# Side-chain swaps in a minibinder against a bacterial CBS domain-containing protein

The target was a CBS domain-containing protein from bacteria.

Target sequence: MGEEVKAREFMRRDLTSVDLDTTVSHVIYLLHESGLASLPVLDEEGRVVGVISERDLIRAALPGYVDMLQSVAFLPSLNQLSRRLREIGDKPVSEFMSTEVIAARPDDNDLYLADLMIRKGLKQIPVLDDHKRLVGVVRRIDLLYRLRQ

Starting binder sequence: SEEEKLKRVLKKLLSLIEGFRKLNEESPNPELEKLIEEKRQEIVDIVNQVEPKYAEDVMVDVMFENLVKASRILQ

Computed backbone of the complex, before any changes:
């Protein structure tokens, strides 16, 4: 009989999160300082209502690829990206976040988490309690590190 | 992976378009315009073969990676 290892046993608890009114500029700062690829977005009651990622911010700063492909002069430049990031910098993160939050629970085991990461193409999963409050995060590297032991 | 293969093809196509566009700006040439359109259509054909949400995610990554690589390595 294999030993079951639950998310709460290896999840990270040194959590960084943002609220709905956190500005894009501050989210970029927090992503930079934390080294994380994404941050959970919390409502006033501490529930995770979204996730903001590097890709979400890049998407917000680039033209949509369909529109981009309709123009010969469509390729963005770093100057255009920089201008757009400054333009949206004071806007709340809630305008750009993903609202489809794929999460785990503290009692989910390592095999389920591995399967979820593979099926959903995730490098990182927030761990939420019964009230959707953030209690941890599991990174794919944390899982690998656990399995190494 | 299949995603990495897809990204590699799309990055190459975008890089070619950027190169042709820069040459065309320096010395306008109808053949360069034709090549740009051909590569643009190849990208359209590829992205239309996968789910739109997946295509969008892949293209965001590809566009950013191409932009950074072209700017940093060639400087």

All structures and binding effects described here were computed, not measured.

## E56Y

With E56Y, predicted binding deteriorated relative to the starting design. Binder E56, in helix 3, had formed a salt bridge with target R59 and rested against target Y65. The variant could not be placed reliably on the target, possibly because tyrosine removed the charge and added a bulky ring. E56 was kept.

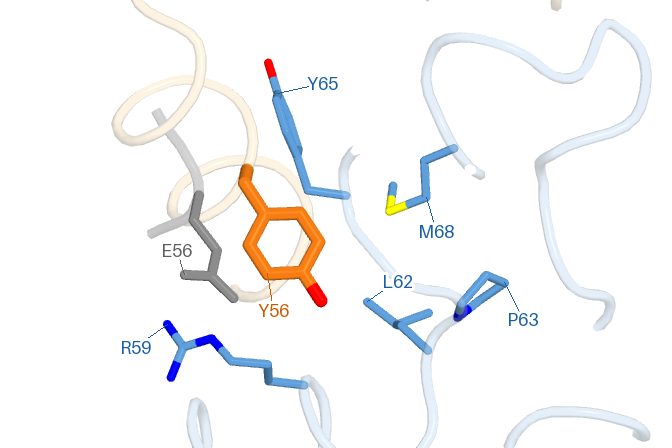
E56Y near target R59, L62, P63, Y65 and M68, with the old side chain gray, the new one orange and target residues blue. Here and below, any dashes link polar atoms that lie close in one sampled model; the description keeps to bonds found in a majority of the models.

## L67F

The prediction placed L67F below the best design so far. Binder L67, in helix 3, had fitted against target P76, S77 and L78, where a loop meets a helix. Phenylalanine is also hydrophobic, but it left the binding position uncertain, suggesting that a flat, rigid ring fitted this site poorly. The swap was dropped.

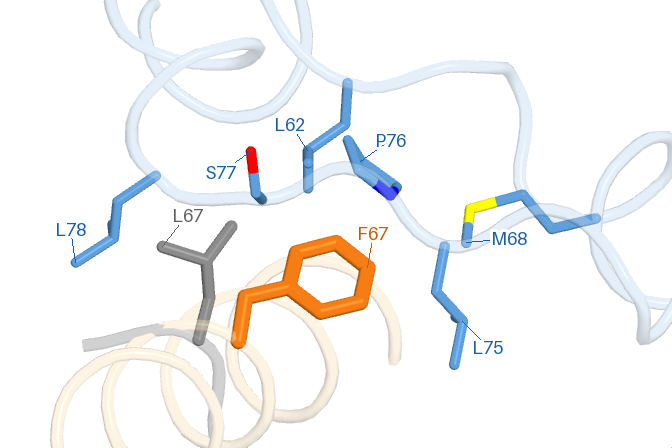
L67F beside target L75, P76, S77 and L78.

## E18R

As a result of E18R, predicted affinity was essentially neither gained nor lost. Binder E18, in helix 1, had touched target L75. Arginine preserved that contact and added a hydrogen bond to the backbone of target P76, while binder R21 gained one to the backbone of L75.

Elsewhere, binder I43 lost contact with target L69, and binder M63 with target Y65. The lost packing may have offset the new bonds. The starting design remained the best so far.

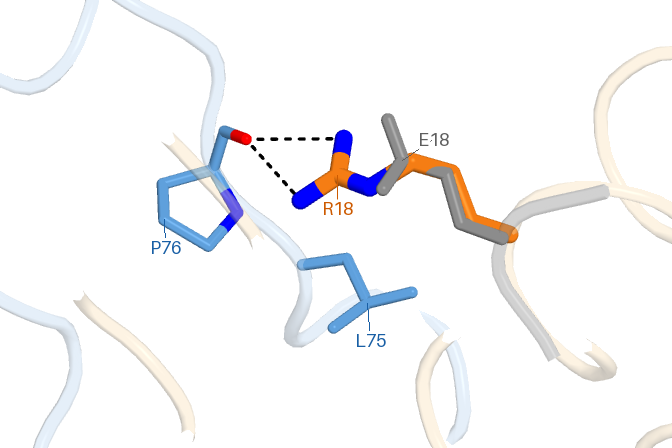
E18R next to target L75 and P76.

## M59K

M59K amounted to a large loss for predicted binding. Binder M59, in helix 3, had lain against the ring of target Y65, and no dependable complex emerged with lysine. Both side chains are long and flexible, so the likely difficulty was a charge where a nonpolar surface had been. Methionine stayed.

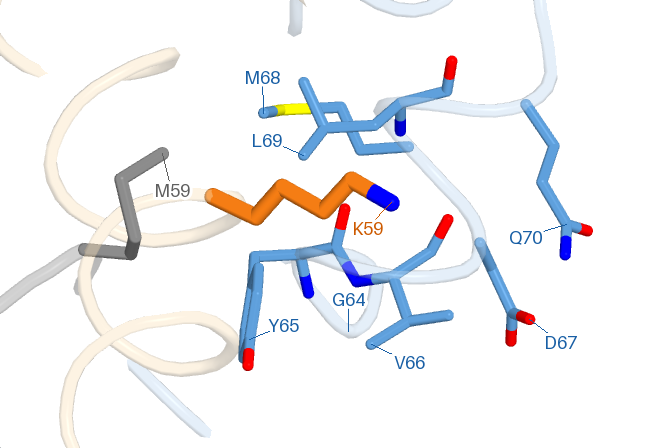
M59K, laid onto the earlier design's pose, near target Y65, M68 and L69.

## L67H

The computed verdict on L67H was an impaired binder. Histidine replaced the leucine that met target P76, S77 and L78, and the model no longer settled on a clear arrangement. Like phenylalanine, it brought a flat ring, with added polarity that probably suited the proline and leucine poorly. This swap was also set aside.

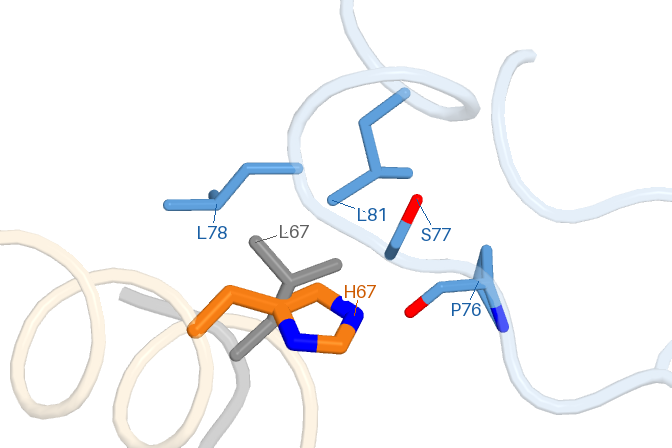
L67H with target P76, S77, L78 and L81.

## D61A

With D61A, predicted binding fell far below that of the best design so far. Binder D61, in helix 3, had made a salt bridge with target R55. Alanine favors helices but cannot pair with arginine, and the variant's placement became doubtful. The charge pair therefore appeared to be an important anchor, and D61 was retained.

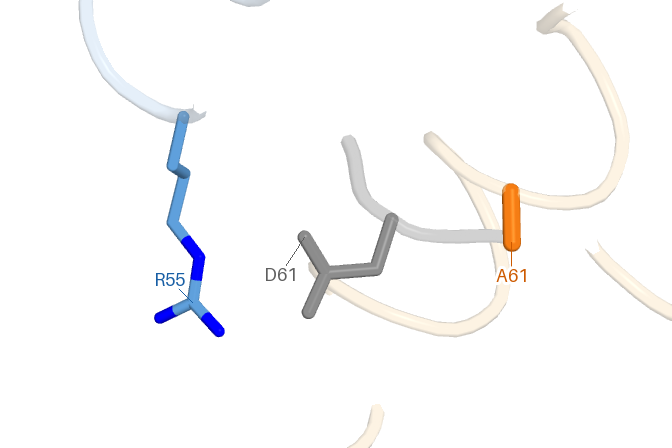
D61A opposite target R55.

## L67Y

L67Y was predicted to rank below the best design so far. Tyrosine gave no trustworthy fit where the binder's leucine had met target P76, S77 and L78. Rings of differing polarity had all fared worse here, which pointed to shape as the shared problem. Leucine stayed after this step.

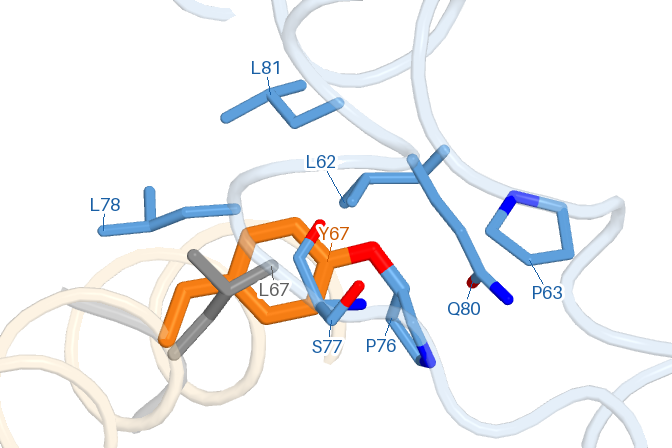
L67Y among target P76, S77, L78, Q80 and L81.

## I17V

Predicted affinity rose as a result of I17V. Binder I17, in helix 1, had packed against target F74 and L75, whereas valine, one carbon smaller, made no consistent contact with the target. Binder M63 gained a contact with target L75, and binder R40 lost its hydrogen bond to the backbone of target L69.

Trimming the side chain may have let the target loop settle differently, although the contacts alone did not explain the gain. The I17V variant became the best design so far.

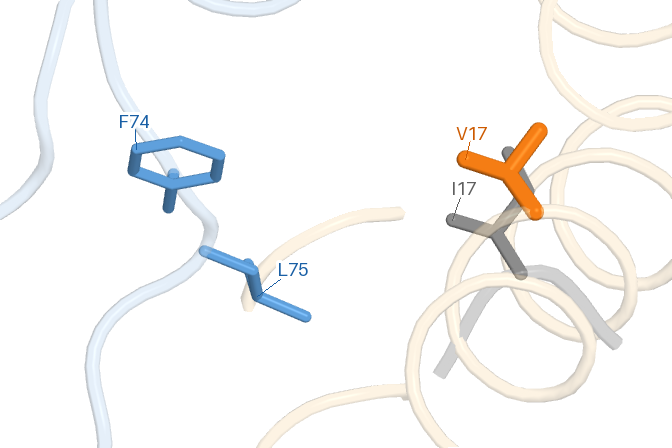
I17V beside target F74 and L75.

## E56D

E56D represented a large setback for predicted binding. Aspartate kept the charge of the binder glutamate that had reached target R59 and Y65, but was one methylene shorter, and no convincing complex was obtained. Together with E56Y, this suggested that the position needed both the reach and the chemistry of glutamate. E56 again stayed.

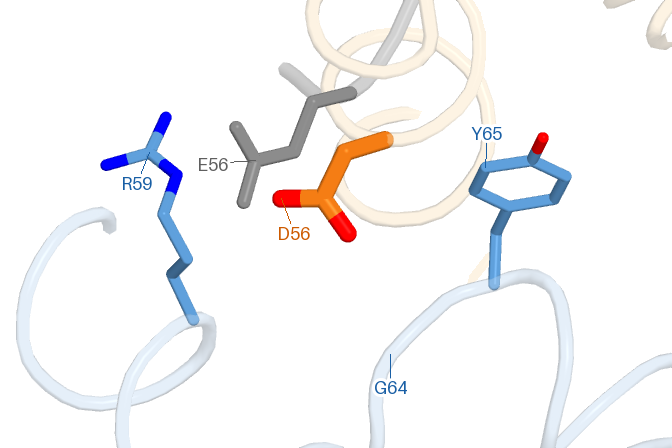
E56D near target R59, G64 and Y65.

## I43W

The modelled verdict on I43W was a severely impaired binder. Binder I43, in helix 2, had made a hydrophobic contact with target L69. With tryptophan, the binding geometry was unresolved, perhaps because its double ring crowded the target or the binder's own helices. The swap was not carried forward.

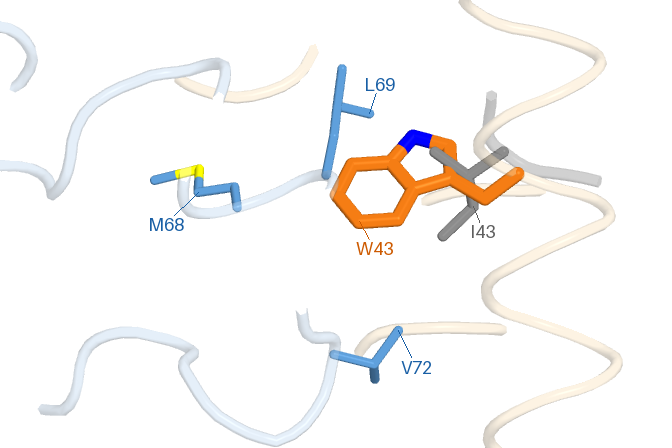
I43W near target M68, L69 and V72.

## N66K

With N66K, expected binding weakened against the best design so far. Binder N66, in helix 3, had only grazed target L75, while the longer lysine packed against it. That closer contact did not account for the decline, though a charge beside a hydrophobic residue may have carried a cost. Asparagine was kept.

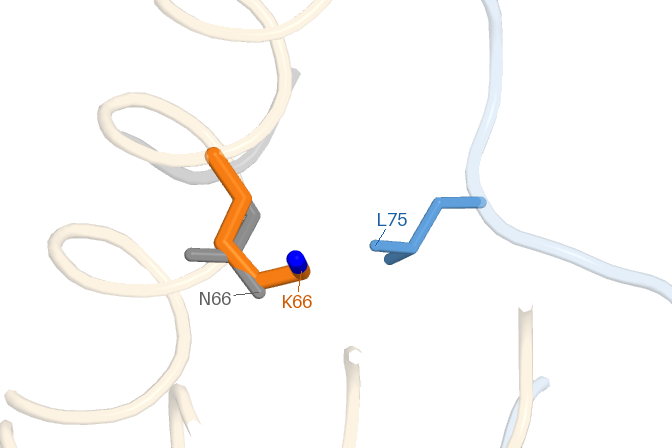
N66K next to target L75.

## L67I

Modelling put L67I above the best design so far. In the I17V background, binder L67 had touched target P76, L78 and L81. Isoleucine kept P76 and L78 but exchanged L81 for L75.

Isoleucine has the same size as leucine and branches nearer the backbone. Read alongside the ring substitutions, this suggested a site suited to a compact aliphatic group and sensitive to its exact shape. L67I was carried forward with I17V.

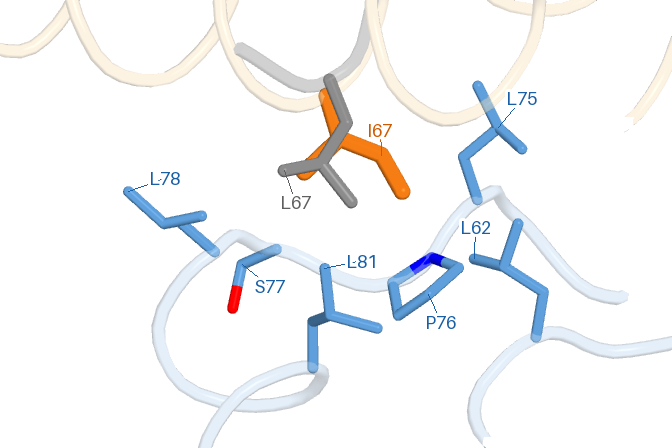
L67I among target L75, P76, L78 and L81.

## R40K

R40K brought a gain in predicted affinity. Binder R40, in helix 2, had by then only a packing contact with target L69. Lysine kept it, reached target F74, and hydrogen-bonded to the backbone of target L69 and S71.

Binder L14 and V17 also gained contacts with target F74, and binder R21 bonded to the backbone of target V72, although L14 lost target M68. Lysine's compact charged tip plausibly fitted among the backbone carbonyls better than arginine's broad one. R40K joined the best design so far.

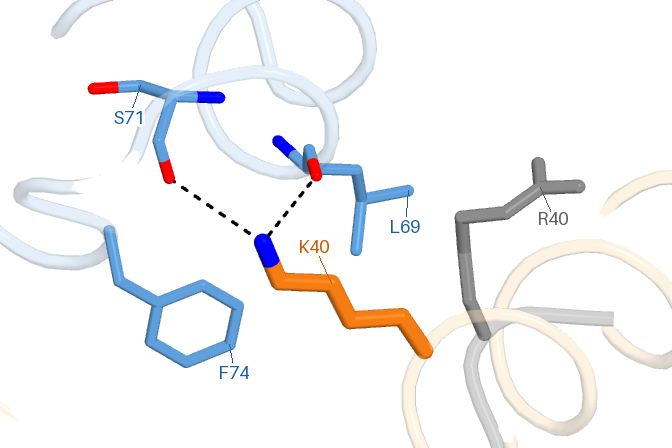
R40K with target L69, S71 and F74.

## M63W

M63W was a heavy loss for computed binding. Binder M63, in helix 3, had nestled among target L62, P63, Y65, M68 and L75. A flexible methionine can adapt to such an enclosed site, whereas the large, rigid tryptophan probably overfilled it and left no well-defined complex. M63 was retained.

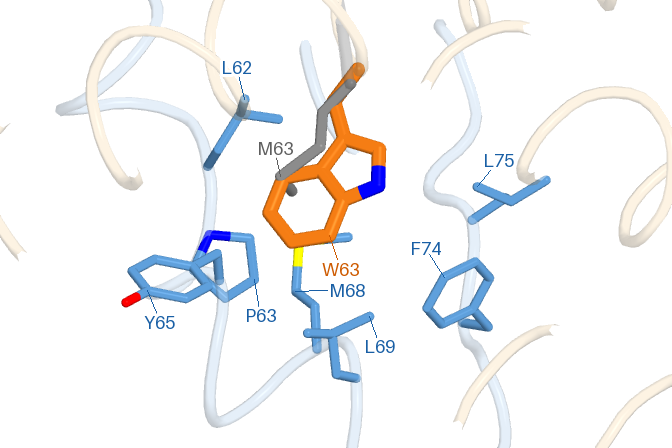
M63W surrounded by target L62, P63, Y65, M68 and L75.

## R21Y

The prediction for R21Y was a weaker binder than the best design so far. Binder R21, in helix 1, had hydrogen-bonded to the backbone of target V72 and A73 while lying against A73 and F74. Tyrosine packed against V72 and F74 but made neither bond, and binder L14 picked up target M68 and L75. The added hydrophobic contact apparently did not make up for the lost backbone bonds, so arginine stayed.

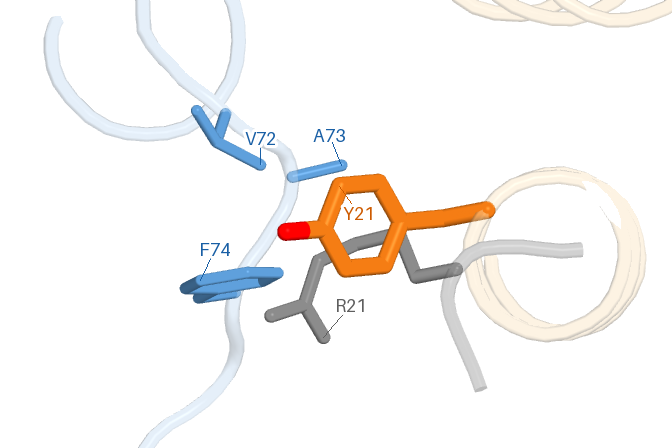
R21Y beside target V72, A73 and F74.

## I43Y

With I43Y, predicted binding deteriorated sharply versus the best design so far. The binder's isoleucine had still rested on target L69, and tyrosine, like tryptophan, yielded no credible placement. Both results suggested too little room for a large aromatic group. I43 was kept.

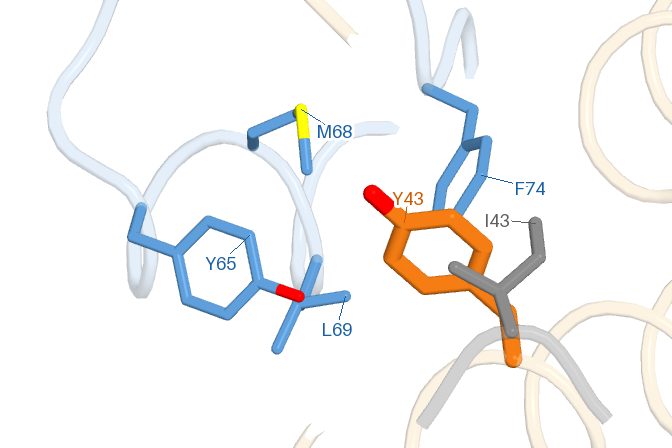
I43Y near target Y65, M68, L69 and F74.

## K40E

K40E was computed to fall far below the best design so far. Glutamate retained the packing against target L69 but lost lysine's contact with F74 and its hydrogen bonds to the backbone of L69 and S71. Binder R21 also lost its bonds to target V72 and A73 and its packing against A73.

A carboxylate cannot donate hydrogen bonds to backbone carbonyls, so reversing the charge probably loosened the hold on this whole loop. K40 was retained.

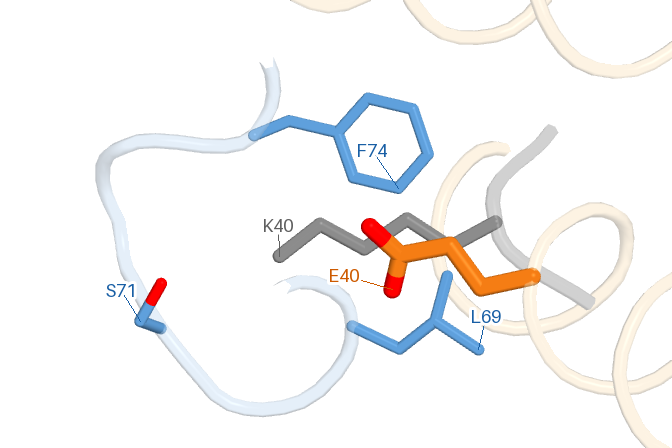
K40E with target L69, S71 and F74.

## The final design

The best design overall carried I17V, R40K and L67I. It was predicted to bind far better than the starting design, and its interface was modelled with confidence.

Final binder sequence: SEEEKLKRVLKKLLSLVEGFRKLNEESPNPELEKLIEEKKQEIVDIVNQVEPKYAEDVMVDVMFENIVKASRILQ

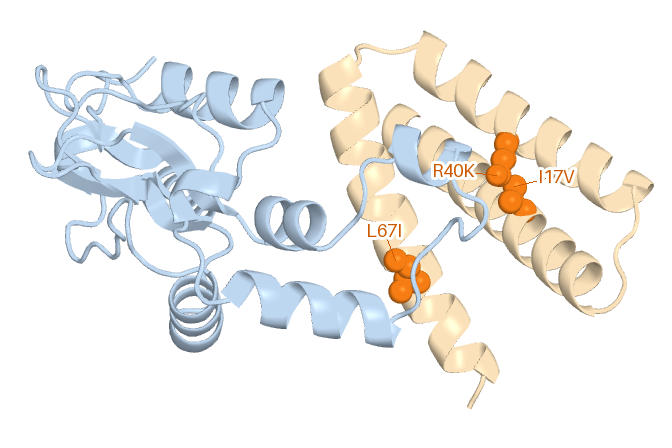
The final complex, with the target pale blue, the binder pale orange and the side chains that differ from the start as orange spheres.

## What the predictions favored for this target

The predictions favored a closely fitted hydrophobic center. Binder M63 sat among target L62, P63, Y65, M68 and L75, with nonpolar M59 on target Y65, isoleucine 43 on target L69, and isoleucine 67 against target L75, P76 and L78. Binder V47, V60 and F64 extended this surface but were never varied.

Near target R55 and R59, acidic side chains were favored. Binder D61 paired with R55, and the untested D57 with R59. Binder position 56 did best as glutamate, although in the final model it only packed against target Y65.

Along the target stretch from L69 to F74, the predictions favored positively charged donors to the backbone, with lysine at binder position 40 and arginine at 21. The small valine at binder position 17 also did well beside target F74.

The binder changes to avoid were aromatic rings at 21, 43, 56, 63 and 67, lysine at 59 or 66, a shortened acid at 56, loss of the acid at 61, and a negative charge at 40. The predicted gains all came from conservative swaps that adjusted shape while preserving chemical character.